A binder for this site on the NH(3)-dependent NAD(+) synthetase of Pseudomonas faces a mixed surface. Hydrophobic side chains on the target's helices lie close to acidic and basic ones, so covering the former risks burying a charge without a partner.

The target sequence is MQAVQREIAQQLKVQAPFKDQAALEAEVARRVAFIQDCLRNSGLKTLVLGISGGVDSLTAGLLAQRAVQELRASTGDEAYRFIAVRLPYETQFDEHDAQASVDFIEPDERHTVNIGPAVKALANEVAAFEGKAAASRDFVLGNTKARMRMVAQYTIAGAAGGLVIGTDHAAEAVISTPLH

The starting binder, a 65-residue miniprotein that meets the target mainly through its second helix, is MEREVANQLFAALIDALKKSNGKNKEDLKWLFLLLFLWIQYFRNSDDPEDRKLGREFDKELFRLL

All structures and outcomes here are computed, and none has been confirmed by experiment. Substitutions always refer to the binder, and each variant is built from and compared with the best design so far.

The first variant, W30L, replaces a tryptophan that lies against the target's Glu25, Val28 and Arg66. There is reason to expect that it makes binding weaker. Leucine only grazes Glu25 and Arg66, and the binder shifts, suggesting that this arrangement relies on the reach of the broad indole ring.

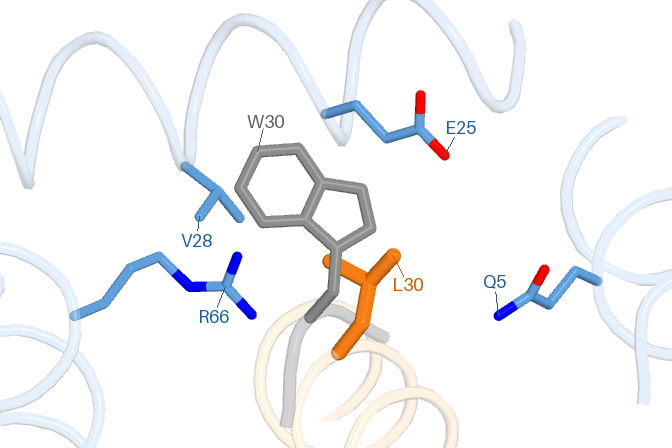
W30L is shown near target Glu25, Val28 and Arg66, with the old side chain gray, the new one orange and target residues blue. Here and below, any dashes link polar atoms that lie close in one sampled model; the discussion ignores those that don't recur across predictions.

L34Y alters a leucine that rests on target Leu24 and Glu25. The binder ends up binding about as well as before in the prediction. Tyrosine adds target Gln21 and Val28, but binder Leu37 and Trp38 each give up a contact, so gains and losses may cancel.

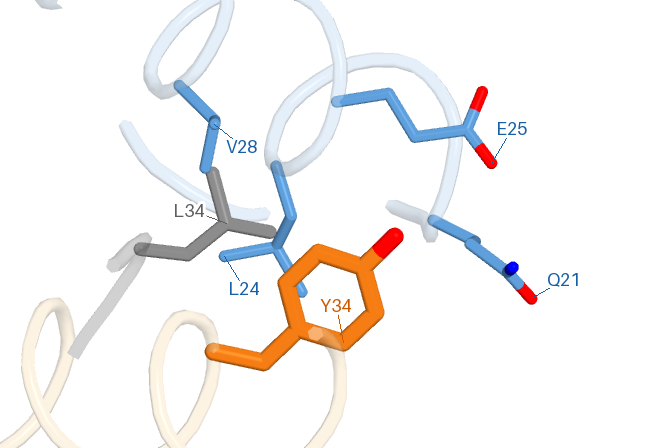
L34Y is shown with target Gln21, Leu24, Glu25 and Val28.

E60Y changes a glutamate in the third helix that has no steady contact with the target. The complex is predicted to form as readily. Tyrosine finds no lasting partner either, and contacts gained elsewhere as the binder shifts bring no evident benefit.

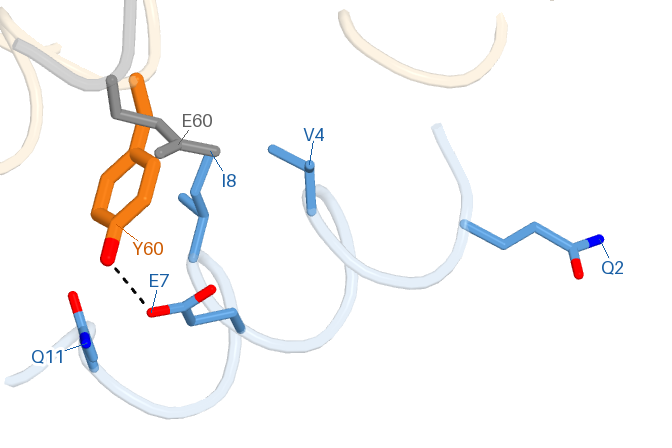
E60Y is shown with target Val4, Glu7, Ile8 and Gln11.

K29D and W38R come together. Binder Lys29 lies across target Leu62 and Phe104 and forms a salt bridge with Glu106, while binder Trp38 touches target Asp20 and Leu24. The pair is a predicted loser for binding. This variant cannot be placed reliably, so its contacts are unknown. Aspartate might repel Glu106, but the lost tryptophan could also be responsible.

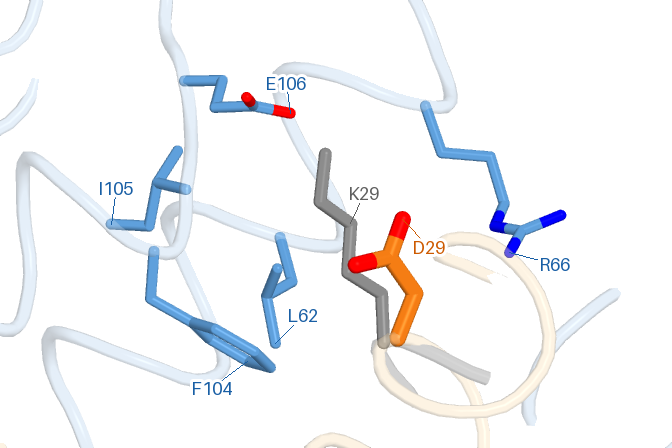
K29D is shown with target Leu62, Phe104 and Glu106, the variant laid onto the earlier design's pose.

D58Q removes the charge from an aspartate beside target Val55. Predicted binding holds. Glutamine keeps the same contact, so the charge appears to matter little.

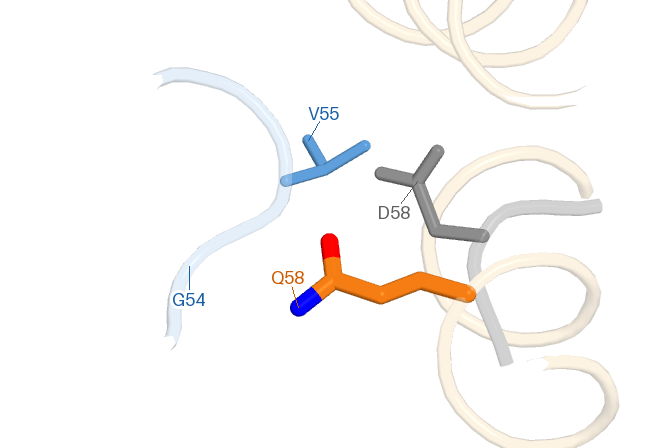
D58Q is shown with target Gly54 and Val55.

F32A trims a phenylalanine that touches target Leu58, Leu62 and Phe104. There is reason to expect binding that is neither stronger nor weaker. Alanine retains only Phe104, but in the shifted complex binder Lys29 gains a hydrogen bond to the backbone of target Ile105, which may compensate. The starting design remains the best so far.

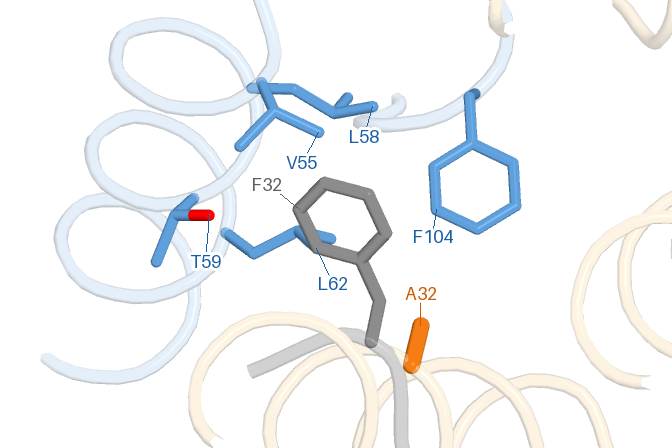
F32A is shown with target Leu58, Leu62 and Phe104.

F36L replaces a ring lying over target Val55, Asp56 and Thr59. The binder is predicted to end up binding better. Leucine keeps Val55 and Thr59 and exchanges the charged Asp56 for the nonpolar Leu58. A smaller, branched side chain probably suits this patch and lets the helix settle, with binder Lys29 now hydrogen bonding to the backbone of target Ile105. F36L is carried forward.

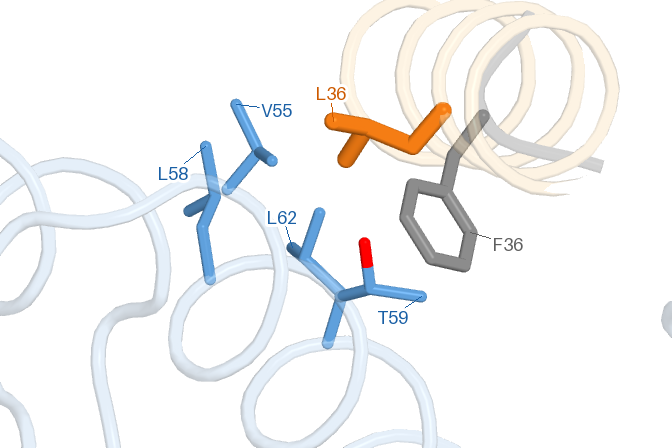
F36L is shown with target Val55, Leu58 and Thr59, the old binder laid onto the new pose.

W30L is next tried on this background, where the tryptophan touches target Glu25, Val28 and Arg66 and also hydrogen bonds to Glu25. The complex is expected to form less readily. Leucine reaches only Val28 and cannot supply the hydrogen bond, and contacts lost elsewhere as the binder moves may add to the cost.

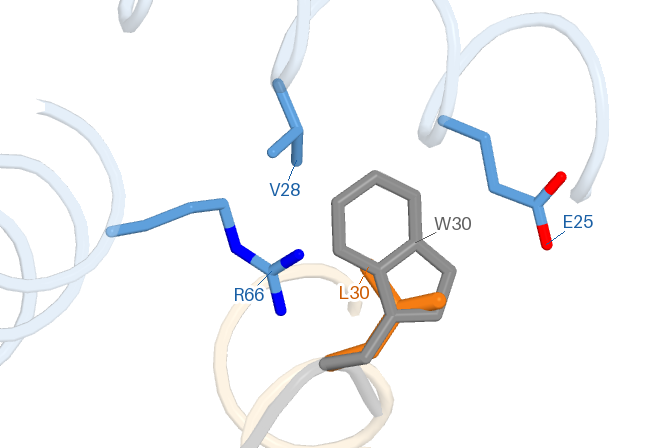
W30L is shown with target Glu25, Val28 and Arg66.

The next variant combines K29W and Q40M. Binder Lys29 engages target Leu62, Phe104, Ile105 and Glu106, and binder Gln40 hydrogen bonds to target Arg31. I'd call this a loser for predicted binding. Tryptophan lies against target Val28, Leu62 and Arg66, and methionine against Val55 and Thr59. The added packing apparently fails to repay the lost salt bridge and hydrogen bonds, though neither substitution can be blamed alone.

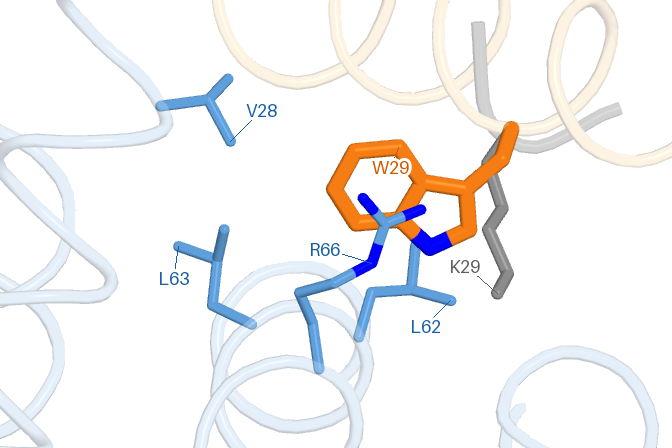
K29W is shown with target Val28, Leu62 and Arg66, the old binder laid onto the new pose.

K25L, L36K and L65M alter, respectively, a salt bridge to target Glu106, the packing against target Val55, Leu58 and Thr59, and contacts with target Ala100 and Phe104. Predicted binding worsens sharply. Leu25 touches Phe104 and Glu106 without a salt bridge, Met65 moves to Leu58, and Lys36 pairs with target Asp56 but leaves Leu58. Placing a charge on a largely nonpolar patch is a plausible cost, although the three effects cannot be separated.

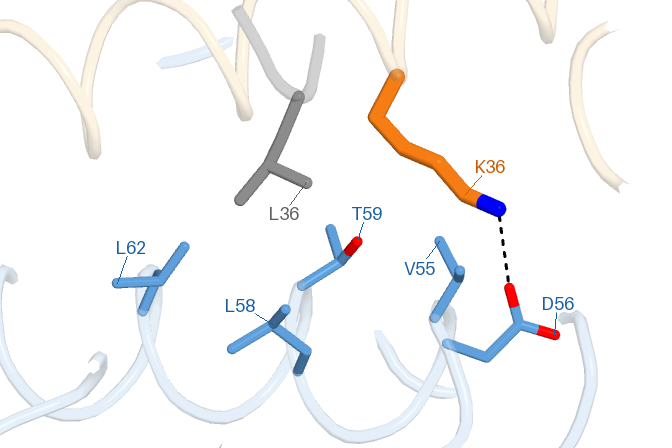
L36K is shown with target Val55, Asp56, Leu58 and Thr59.

K29R, F32L and L65S change three residues that all touch target Phe104, with the lysine also bonded to target Ile105 and Glu106. There is reason to expect weaker binding. Arginine keeps the salt bridge and hydrogen bonds to the Phe104 backbone instead, Leu32 turns to target Leu62, and Ser65 only brushes target Ala100 and Phe104. Together they seem to leave Phe104 poorly covered.

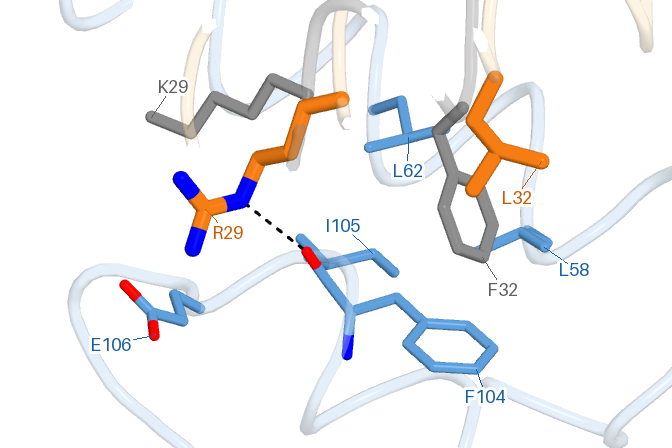
K29R and F32L are shown with target Leu62, Phe104 and Glu106, the old binder laid onto the new pose.

A16S and L31K change residues without steady target contacts, and the accompanying L34F changes one that touches target Gln21, Leu24 and Glu25. The binder ends up binding better in the prediction. Ser16 and Lys31 stay clear of the target, and Phe34 touches only Leu24, so direct contacts do not explain the gain. The shifted binder may benefit from its Glu26 leaving the like-charged target Glu106 and pairing with target Arg66. All three substitutions are carried forward.

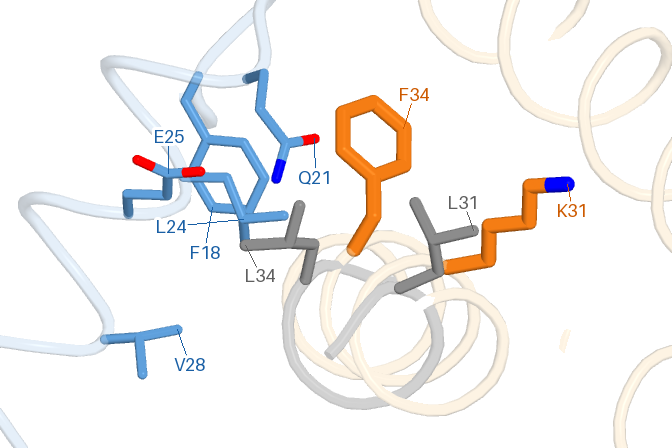
L34F and L31K are shown with target Gln21, Leu24 and Glu25.

F32Y and Y41K replace rings that touch target Phe104 and Ala16, respectively. The complex is predicted to form less readily. Tyr32 still meets Phe104, but Lys41 has no steady partner, and binder Trp38 loses target Phe18. Weaker packing along this target loop is a possible cause, though the added hydroxyl at position 32 may contribute.

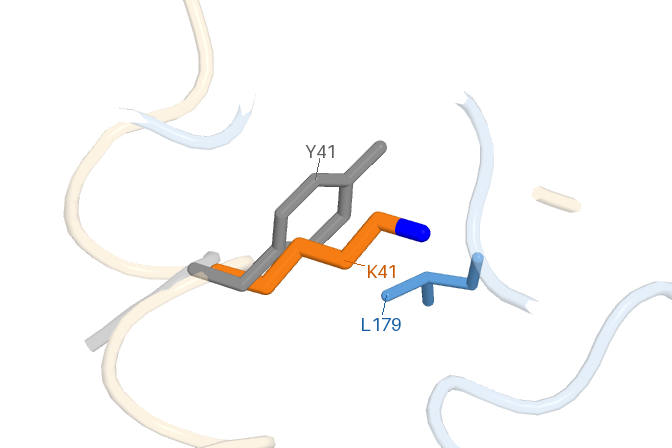
Y41K is shown with target Leu179, the old binder laid onto the new pose.

L36N puts an amide of similar size in place of the leucine on target Val55, Leu58 and Thr59. It is a heavy loser for predicted binding. Asparagine keeps Val55 and hydrogen bonds to Thr59, but loses Leu58. This lone substitution suggests that a hydrogen bond cannot repay the cost of burying a polar group here and giving up hydrophobic contact.

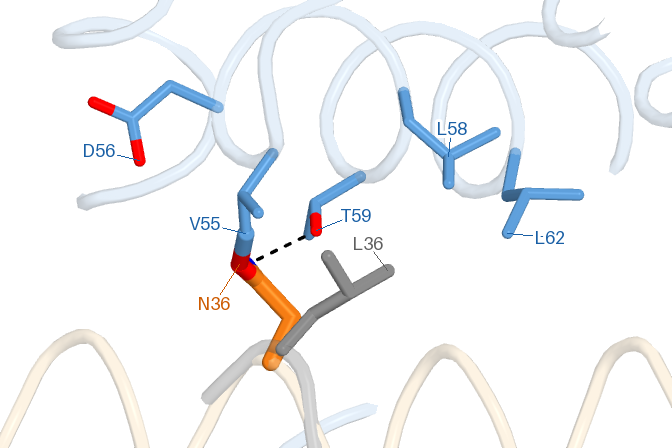
L36N is shown with target Val55, Leu58 and Thr59.

L36F and Q40Y replace the same leucine and a glutamine that now hydrogen bonds to target Arg31 and Asp56 while touching Val55 and Thr59. Predicted binding worsens. Phenylalanine misses target Leu58, and tyrosine trades both hydrogen bonds for contact with target Glu172. The result agrees with the earlier preference for leucine at position 36, but either ring could be costly.

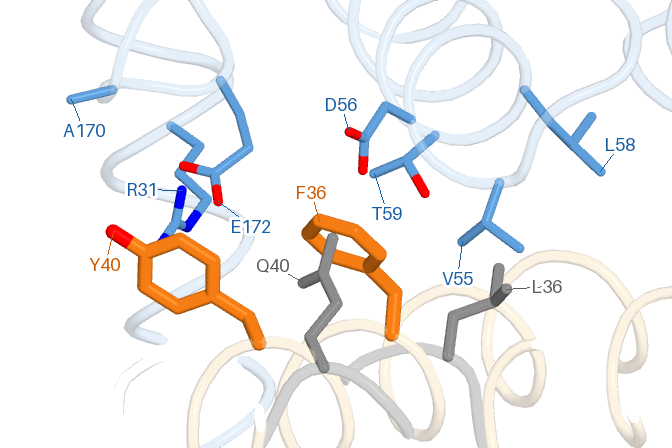
Q40Y and L36F are shown with target Arg31, Val55, Asp56, Thr59 and Glu172.

W30L is now paired with L35G. The tryptophan touches target Leu24, Glu25, Val28 and Arg66, while Leu35 has no steady target contact. There is reason to expect stronger binding. Leu30 reaches only Val28 and Gly35 touches nothing steadily, but the binder keeps its pose, its Leu33 gaining target Val28 and Thr59 and its Phe34 gaining Gln21. Since W30L alone fared worse twice, the gain presumably depends on Gly35, the substitutions added since, or both. The pair is kept.

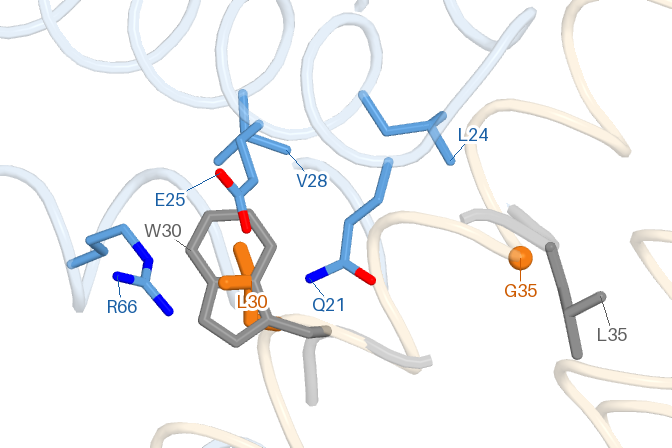
W30L and L35G are shown with target Gln21, Leu24, Glu25, Val28 and Arg66.

This last variant is the best overall, carrying A16S, W30L, L31K, L34F, L35G and F36L. Its interface is modelled with confidence, and it is predicted to bind far better than the start.

Its sequence is MEREVANQLFAALIDSLKKSNGKNKEDLKLKFLFGLLWIQYFRNSDDPEDRKLGREFDKELFRLL

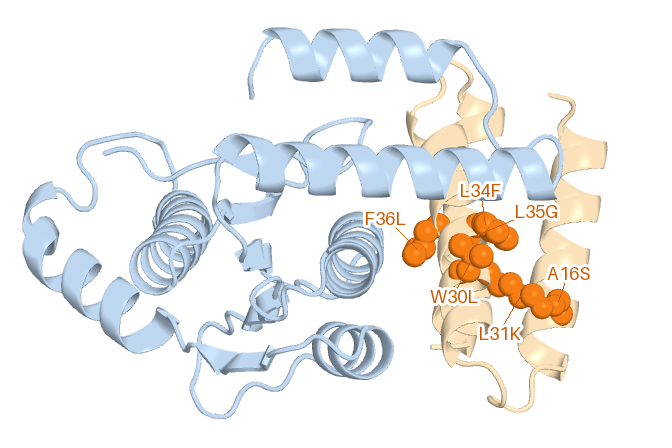
The final complex shows the target in pale blue, the binder in pale orange and the side chains that differ from the start as orange spheres.

For this target, the predictions favor a helix with a hydrophobic center and matched polar groups toward its ends. The clearest preference is for leucine at binder position 36, against target Val55, Leu58 and Thr59. Binder Leu33, Phe34 and Leu37 cover the surface around target Leu24 and Val28, while binder Leu28, Phe32 and Leu65 surround target Phe104, and binder Trp38 and Tyr41 meet target Phe18. At one end, binder Lys25 and Lys29 pair with target Glu106. At the other, binder Gln40 bonds to target Arg31 and Asp56, and binder Arg43 also pairs with Asp56. Support for these positions comes mostly from modelled contacts and combined substitutions.

Binder positions 32, 34, 58 and 60 tolerate the single substitutions tried, while the best size at position 30 depends on the rest of the design. The predictions argue against polar or bulkier residues at position 36, against stripping the cover from target Phe104, and against trading the polar bonds at positions 29 and 40 for bulk.